Scientist: This site mixes exposed nonpolar side chains with charged and polar ones, so a binder has to cover greasy surface without stranding the groups beside it. The target is a Bacillus LexA repressor DNA-binding domain-containing protein, and the binder is an antibody Fv.

Target: MRKITERQFETLQVIENYINEKGFAPTYRELMNMLGLTSPSTVKGLLDALKRKEYVTWEAGSPRTLKVIK

Starting design: VH: QVQLVQSGGGVVQPRRSLRLSCAASGFTFSGYSMHWVRQAPGKGLEWVAVIFLGGNNKYYADSVKGRFTVSRDNSKNTLYLQMNSLRAEDTSVYYCARGLVPDGDVSEYGGNLDTWGQGTLVTVSS VL: QPVLTQPPSASGSPGQRVTISCSGSSSFSGKAYFNWYQQLPGTAPKLLIYSNNQRPSGVPDRFSGSKSGTSASLAISGLQSEDEAVYYCAAAPGPLSARIVFGGGTKLTVL

In silico complex, binder last:
């Protein structure tokens, strides 16, 4: 099991709840807005960390493919 | 020392509004999720709402959704619950509490509430 | 509808061991982490056990938690009169849920 920060945990919850509600993945901009962040690089850093910890995956270059690994 | 001090309760008529406050000290407030939990007289605990770190990510119990709004002001270290369209069944002691991500596999887990305020009574009565 | 079921009451004599059960409905994951809260009369709840079996600083080791599948148990050994309280189990109803489900509470009486 891989320990995560409070912000990383919030990021997972936001992604999962968006997908459950909308039926598709959020974009980086939508995720940025839901987390209250102003920088795309901060969102990328969160997602990269979660991917290294095997909590998320996506298809590079394909929008709306972000998902939580269960 | 981590502390949550609550204010804003009282007696109100049905369909009126009330705002509860919860002042935090002794920790970096903006780094934690914050929860509201209520307890009707003589009854058990009922989770009400959560708000995450920056204040944009919020979730509510179905019983209050659309009527209650949780918010936070991280510059004032204060958590709020705006309660609109109050009903008799909203009569409860309202607690604020700090959420904590557990050690272990978080993919299967919701947080724990490691610090609680003293509680504020809200009575909705005609 | 996720539900945590606890017996409404429990009792024991000073020095004895008491267990309080908490049964999760089928919607709970077998990986759910259970927390326990103690509420002394007239006071706010206090975190007693987190992550199934962990004690916060200041909680005596005579309090212990365990989990089996979707059920949890709180054990209190060496029962004392100050243990008379209501005990609540709690867990998230699903993976990554922001919500908390509380059990109905168990009123422990020390005889």
């Amino acid at each position: 099991m891989r320990k995560i920060t409070e912000r990383q945990f919030e990021t997972l919850q936001v992604i999962e709840n968006y997908i459950n509600e909308k039926g598709f993945a959020p974009t980086y901009r939508e995720l940025m807005n839901m987390l209250g962040l102003t920088s795309p690089s901060t969102v990328k850093g969160l997602l990269d960390a979660l991917k290294r910890k095997e909590y998320v995956t996506w298809e590079a270059g394909s929008p709306r493919t972000l998902k939580v690994i269960k | 020392q981590v502390q949550l001090v609550q204010s804003g309760g009282g007696v109100v008529q049905p369909r009126r509004s009330l705002r509860l406050s919860c002042a935090a000290s002794g920790f970096t407030f903006s780094g934690y999720s914050m929860h509201w939990v209520r307890q009707a007289p003589g009854k058990g605990l009922e989770w009400v709402a959560v708000i995450f770190l920056g204040g944009n990510n919020k979730y509510y119990a179905d019983s209050v959704k659309g009527r209650f709004t949780v918010s936070r002001d991280n510059s004032k270290n204060t958590l709020y619950l705006q309660m609109n369209s109050l009903r008799a069944e909203d009569t409860s002691v309202y607690y604020c509490a700090r959420g904590l991500v557990p050690d272990g596999d978080v993919s299967e887990y919701g947080g724990n509430l490691d610090t609680w305020g003293q509680g504020t009574l809200v009575t909705v009565s005609s | 509808q996720p539900v945590l079921t606890q017996p409404p009451s429990a009792s024991g004599s000073p020095g004895q061991r008491v267990t309080i059960s908490c049964s999760g409905s089928s919607s709970f994951s077998g990986k759910a982490y259970f927390n326990w809260y103690q509420q002394l009369p007239g006071t706010a709840p206090k975190l007693l056990i987190y992550s199934n079996n962990q004690r916060p600083s200041g909680v005596p080791d005579r309090f212990s938690g365990s989990k089996s599948g979707t059920s949890a148990s709180l054990a209190i050994s060496g029962l004392q009169s100050e243990d008379e309280a209501v005990y609540y189990c709690a867990a998230a109803p699903g993976p990554l849920s922001a919500r908390i489900v509380f059990g109905g509470g168990t009123k422990l009486t020390v005889l």

Colleague: Every structure and binding effect here is a prediction, with no measurement behind it. Binder residues take H: or L: for heavy or light chain, target residues have no prefix, and numbering runs sequentially along each chain.

Scientist: What happens to binding with N to L at position H:57?

Colleague: It probably deteriorates sharply. H:N57, in CDR-H2, lies against E10 and V14 on a target helix. Leucine yields no reliable pose, so there are no new contacts to interpret, though a polar amide plausibly suits the acidic E10 better. The starting design remains the current lead.

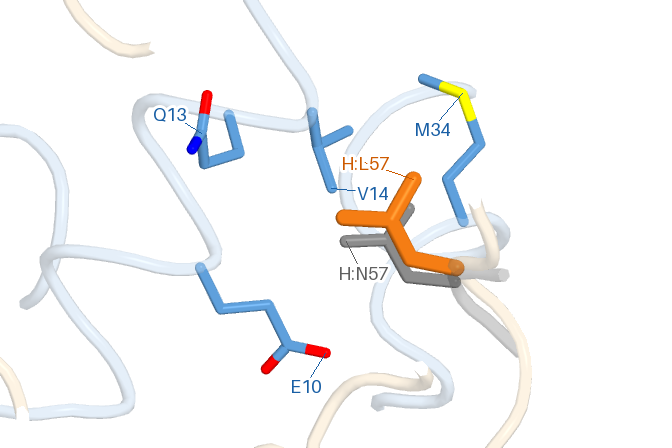
N to L at position H:57 near E10, Q13, V14 and M34, with the old side chain gray, the new one orange and target residues blue. The close-ups each come from a single predicted structure, whose polar contacts are dashed; the text counts only contacts that most of the models share.

Scientist: Should I worry about N to R at position H:56 with D to E at position H:105?

Colleague: No, predicted binding is about the same. Arginine keeps the asparagine's contact with G36 and adds a hydrogen bond to the N33 backbone. In CDR-H3, H:D105 rests on M1, whereas glutamate only grazes Y55. The effects may be small or may cancel, and neither swap is kept.

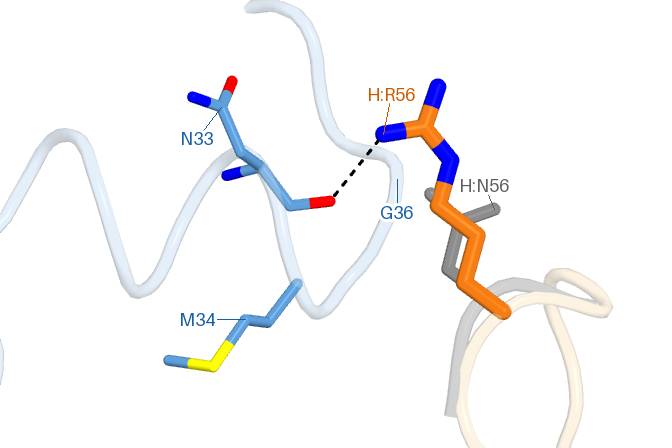
N to R at position H:56, with N33, M34 and G36.

Scientist: Verdict on G to R at position H:99?

Colleague: Beneficial, in the prediction. Glycine at this CDR-H3 position hardly reaches E6, while arginine forms a salt bridge with it. H:S33 also gains hydrogen bonds to E6, and H:Y109 bonds to the I4 backbone, although H:V101 loses its hold on E6 and H:F52 leaves Q13. Giving the E6 carboxylate a positive partner likely outweighs those losses. This becomes the current lead.

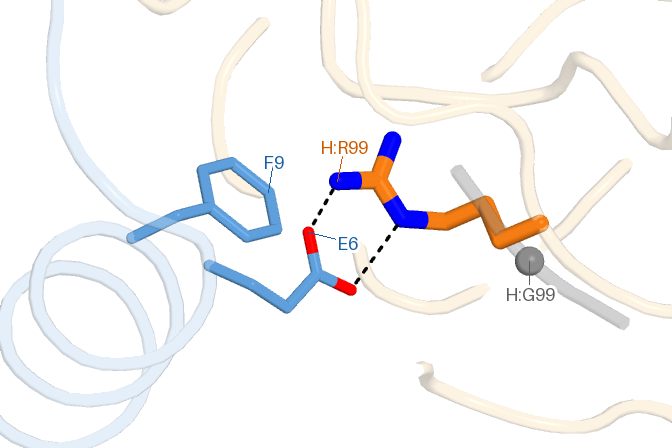
G to R at position H:99, with E6 and F9.

Scientist: Does D to G at position H:105 leave binding increased, decreased or unchanged?

Colleague: Essentially unchanged, as modelled. In the current lead the aspartate only brushes R2 and Y55, and glycine is similarly distant from K3 and I4. Neighbors trade contacts: H:V106 gains a backbone hydrogen bond to I4 while H:Y109 loses its own. The aspartate seems dispensable, but the swap isn't adopted.

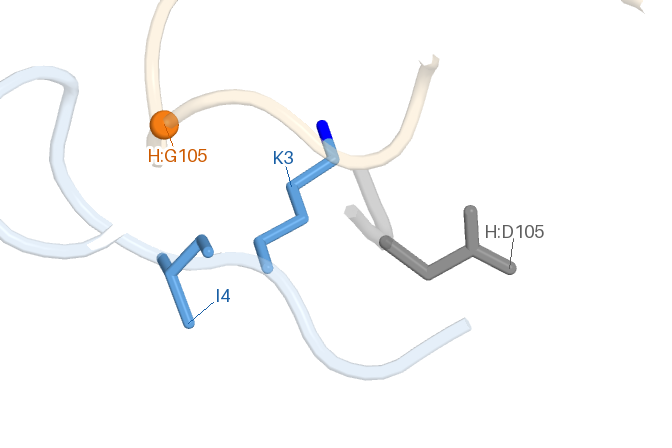
D to G at position H:105 near K3 and I4, with the old binder laid onto the new pose.

Scientist: Is F to I at position H:52 with Y to R at position H:59 harmful or helpful?

Colleague: Harmful, the predictions suggest. H:F52 covers F9 and E10, but isoleucine reaches only E10. H:Y59 hydrogen-bonds to Q13 and lies against Q13 and N17, while arginine retains only N17. Either loss in CDR-H2 could be responsible, and both swaps are dropped.

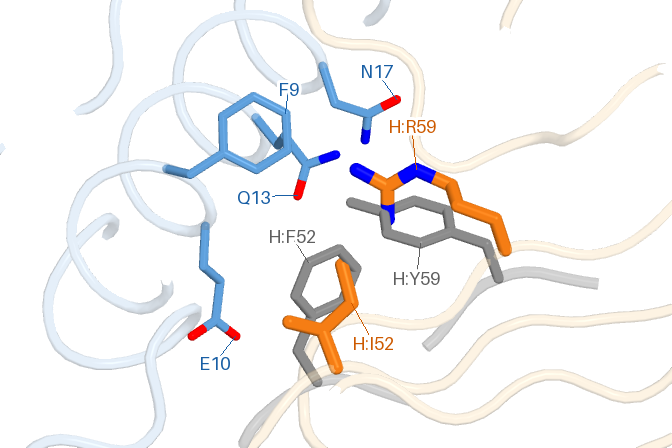
F to I at position H:52 and Y to R at position H:59, with F9, E10, Q13 and N17.

Scientist: Does S to G at position H:33 with L to F at position H:53 weaken or strengthen the grip?

Colleague: It greatly weakens the predicted grip. H:S33, in CDR-H1, hydrogen-bonds to E6 through both side chain and backbone, and glycine scarcely meets it. Phenylalanine sits against E6 and R7, as leucine does. The lost bonds are a plausible cause, but the bulkier ring can't be cleared of blame. The current lead stands.

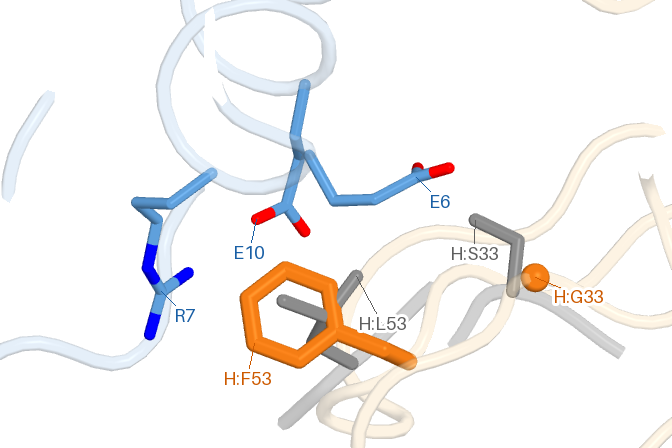
S to G at position H:33 and L to F at position H:53, with E6, R7 and E10.

Scientist: What happens when the binder carries R to K at position H:99?

Colleague: Predicted binding stays level. Lysine preserves the salt bridge to E6 and also nestles against it. That suggests the positive charge matters more than which side chain delivers it. Arginine stays.

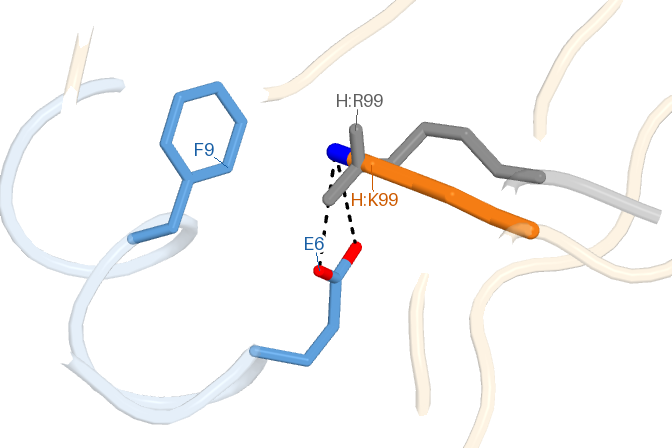
R to K at position H:99, with E6 and F9.

Scientist: Should I worry about G to S at position H:104 with P to D at position L:95?

Colleague: No, the pair is predicted to leave binding alone. H:G104 skims R2 and K3, while serine makes a backbone-to-backbone hydrogen bond with I4. However, H:Y109 gives up I4 and bonds to E6, so this may be an even trade. In CDR-L3, proline grazes F9 and aspartate finds no lasting partner. Neither is carried forward.

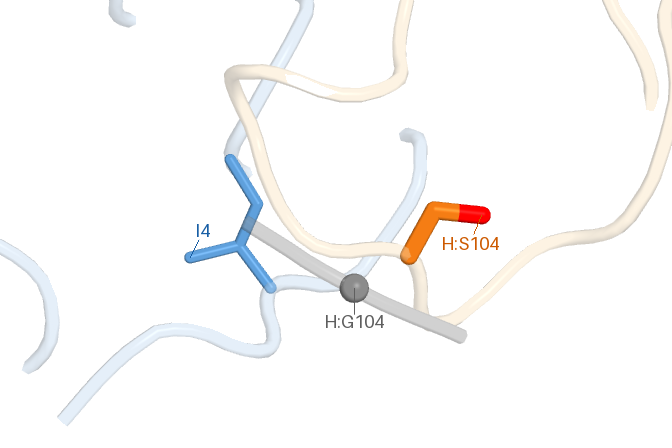
G to S at position H:104 near I4, with the old binder laid onto the new pose.

Scientist: Your verdict on V to I at position H:106 with P to I at position L:95?

Colleague: Beneficial for computed binding. H:I106 keeps valine's contacts with I4 and Y55 but not F9, and L:I95 brushes K70 where proline brushes F9. Those contacts don't explain the gain, and neither swap can take sole credit. Both enter the current lead.

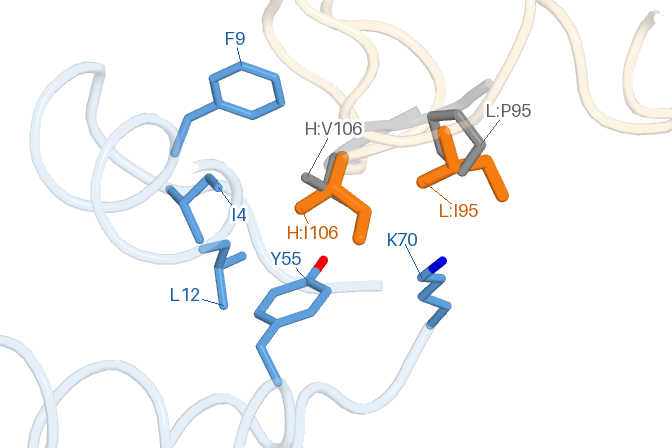
V to I at position H:106 and P to I at position L:95, with I4, F9, L12, Y55 and K70.

Scientist: How would you classify binding after L to I at position L:96?

Colleague: Decreased, by prediction. L:L96 sits against F9, L12 and E16 along the helix. Isoleucine keeps L12 and E16 and adds Q13 and V68, but leaves F9. It branches closer to the backbone, which may fit this surface less well despite the same size and greasiness. Leucine stays.

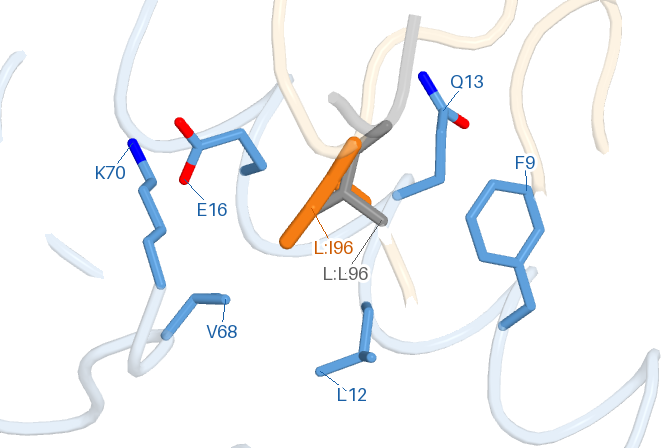
L to I at position L:96, with F9, L12, Q13, E16 and V68.

Scientist: Is L to I at position L:96 helpful or harmful alongside A to G at position L:98?

Colleague: Harmful, as modelled. Here isoleucine touches F9, L12 and Q13 but misses E16, while L:98 hardly reaches Q13 as either residue. Keeping F9 is evidently not enough in this design, so leucine's overall fit may be what counts. The current lead is unchanged.

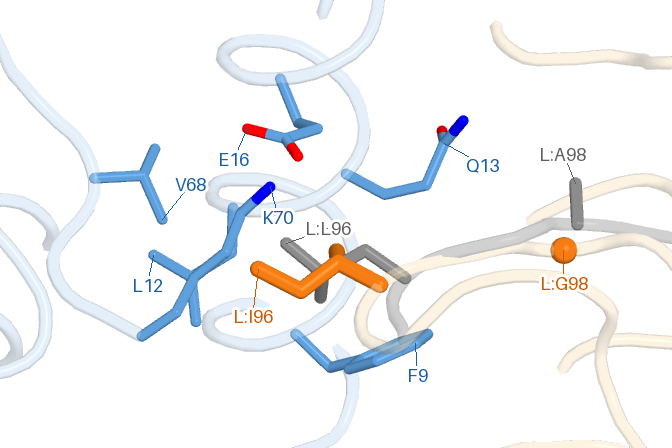
L to I at position L:96 and A to G at position L:98, with F9, L12, Q13 and E16.

Scientist: Does N to H at position H:57 strengthen or weaken the grip?

Colleague: It is expected to weaken it severely. In the current lead, H:N57 touches V14 and hydrogen-bonds to Q13. Histidine retains only V14, and H:Y59 loses its hold on Q13 too. Since leucine also fares badly, I infer that this spot needs asparagine's compact shape and bonding geometry. Asparagine stays.

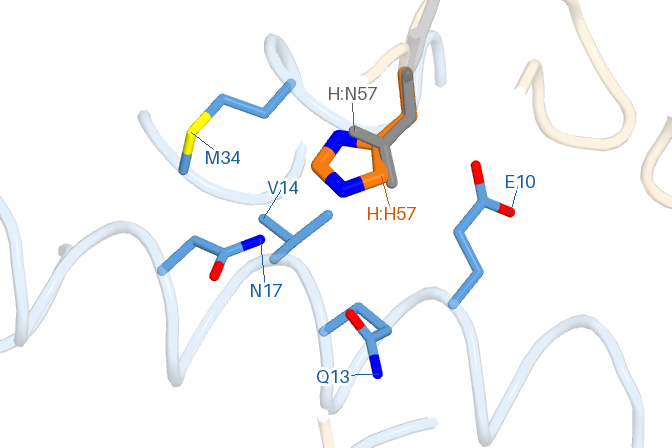
N to H at position H:57, with E10, Q13, V14, N17 and M34.

Scientist: What does L to N at position H:53 do to binding?

Colleague: Predicted binding deteriorates. Leucine lies against E6 and R7, whereas asparagine only skims them and E10. Charged side chains have hydrocarbon stems, and leucine probably covers those better than a polar amide can. The swap is discarded.

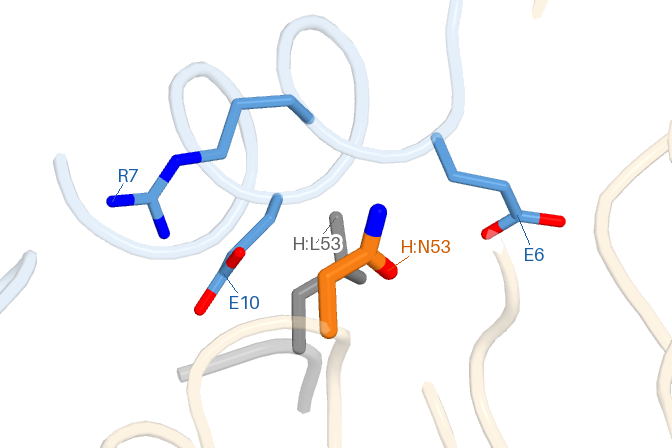
L to N at position H:53, with E6, R7 and E10.

Scientist: Should I worry about D to E at position H:105 with Y to E at position L:33?

Colleague: Yes, binding is predicted to worsen. H:E105 trades M1 for K3, I4 and a salt bridge with K53. In CDR-L1, L:E33 meets M1, where tyrosine has no stable contact. But the pose shifts, breaking the salt bridge from H:D103 to K3, the contact of H:I106 with Y55 and the hydrogen bond from H:Y109 to I4. Those losses may outweigh the gains, and neither swap is kept.

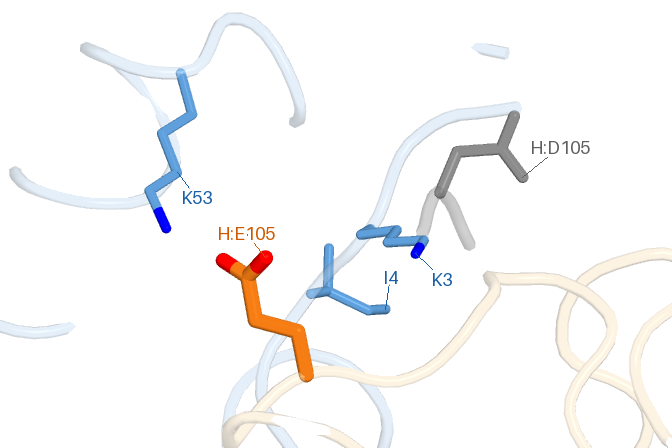
D to E at position H:105 near K3, I4 and K53, with the old binder laid onto the new pose.

Scientist: Verdict on F to A at position H:52 with Y to F at position H:109?

Colleague: Beneficial, according to the predictions. Alanine keeps E10 but gives up F9. H:F109 lacks the hydroxyl that bonds to the I4 backbone, yet still covers I4 and F9 and adds E6. Meanwhile H:N57 switches its hydrogen bonding from Q13 to E10 and the M34 backbone, and Q13 bonds to the L:L96 backbone instead of H:Y59. Alanine may give H:N57 room to settle, but the swaps' contributions can't be separated. Both join the current lead.

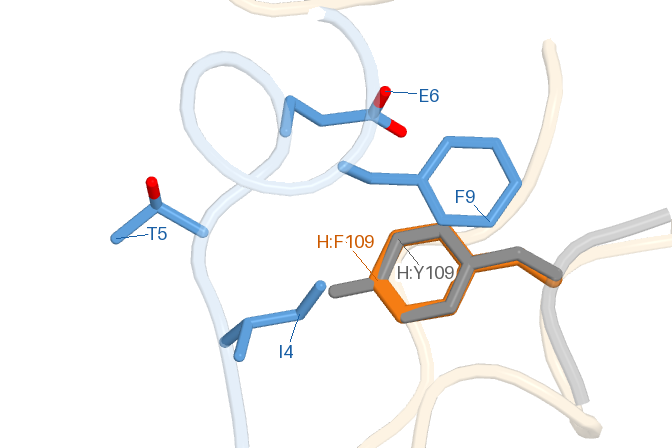
Y to F at position H:109, with I4, T5, E6 and F9.

Scientist: With L to F at position L:96 and R to Q at position L:99, is binding increased, decreased or unchanged?

Colleague: Decreased, as computed. Phenylalanine keeps leucine's contacts and extends to Y55 and V68, while L:99 stays off the target either way. Elsewhere, L:I95 loses K70 and H:L53 moves from E6 to E10. The ring may crowd its neighbors, though the lost charge could also matter. Both swaps are dropped.

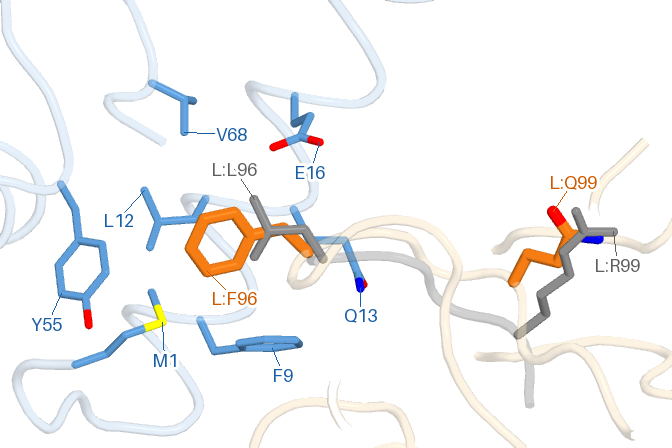
L to F at position L:96 and R to Q at position L:99, with F9, L12, Q13, E16, Y55 and V68.

Scientist: Is L to R at position L:96 harmful or helpful?

Colleague: Very harmful to predicted binding. Arginine gains a salt bridge with E16, contact with V68 and a hydrogen bond to the K70 backbone, but loses F9 and the backbone bond to Q13. A new charge pair apparently can't replace leucine's fit on this largely nonpolar patch. The current lead holds.

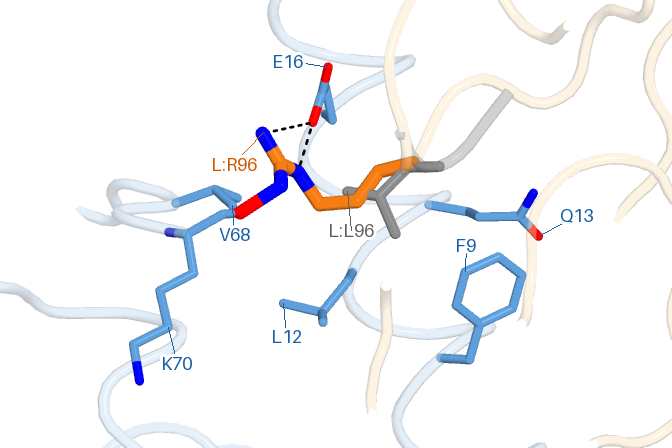
L to R at position L:96, with F9, L12, Q13, E16, V68 and K70.

Scientist: Which design comes out best?

Colleague: The one combining G to R at position H:99, V to I at position H:106, P to I at position L:95, F to A at position H:52 and Y to F at position H:109. Its predicted binding is far better than the starting design's, with moderate confidence in the interface.

Final design: VH: QVQLVQSGGGVVQPRRSLRLSCAASGFTFSGYSMHWVRQAPGKGLEWVAVIALGGNNKYYADSVKGRFTVSRDNSKNTLYLQMNSLRAEDTSVYYCARRLVPDGDISEFGGNLDTWGQGTLVTVSS VL: QPVLTQPPSASGSPGQRVTISCSGSSSFSGKAYFNWYQQLPGTAPKLLIYSNNQRPSGVPDRFSGSKSGTSASLAISGLQSEDEAVYYCAAAPGILSARIVFGGGTKLTVL

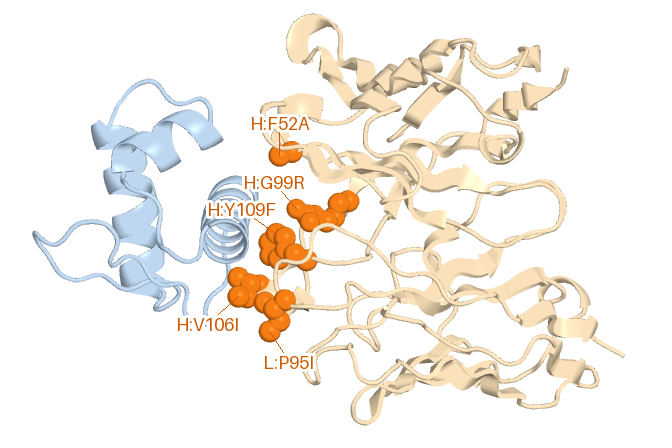
The whole final complex, with the target pale blue, the binder pale orange and side chains that differ from the start as orange spheres.

Scientist: So what does this target want from a binder?

Colleague: The predictions favor surrounding E6 with a positive charge at H:99, either arginine or lysine, a hydrogen-bonding serine at H:33 and a nonpolar leucine at H:53. They favor hydrophobic cover for I4, F9 and Y55 from H:I106 and H:F109, and leucine specifically at L:96 against F9, L12 and E16. H:57 does best as asparagine, bonding to E10 and the M34 backbone, and H:D103 pairs with K3. Support for H:A52, H:F109, H:I106 and L:I95 comes only from paired swaps, as does that for H:S33.

They disfavor leucine or histidine at H:57, asparagine at H:53, and isoleucine, arginine or possibly phenylalanine at L:96. H:56, H:104 and H:105 look more tolerant. An extra salt bridge or a wider footprint seems a poor bargain when it disturbs the contacts already in place.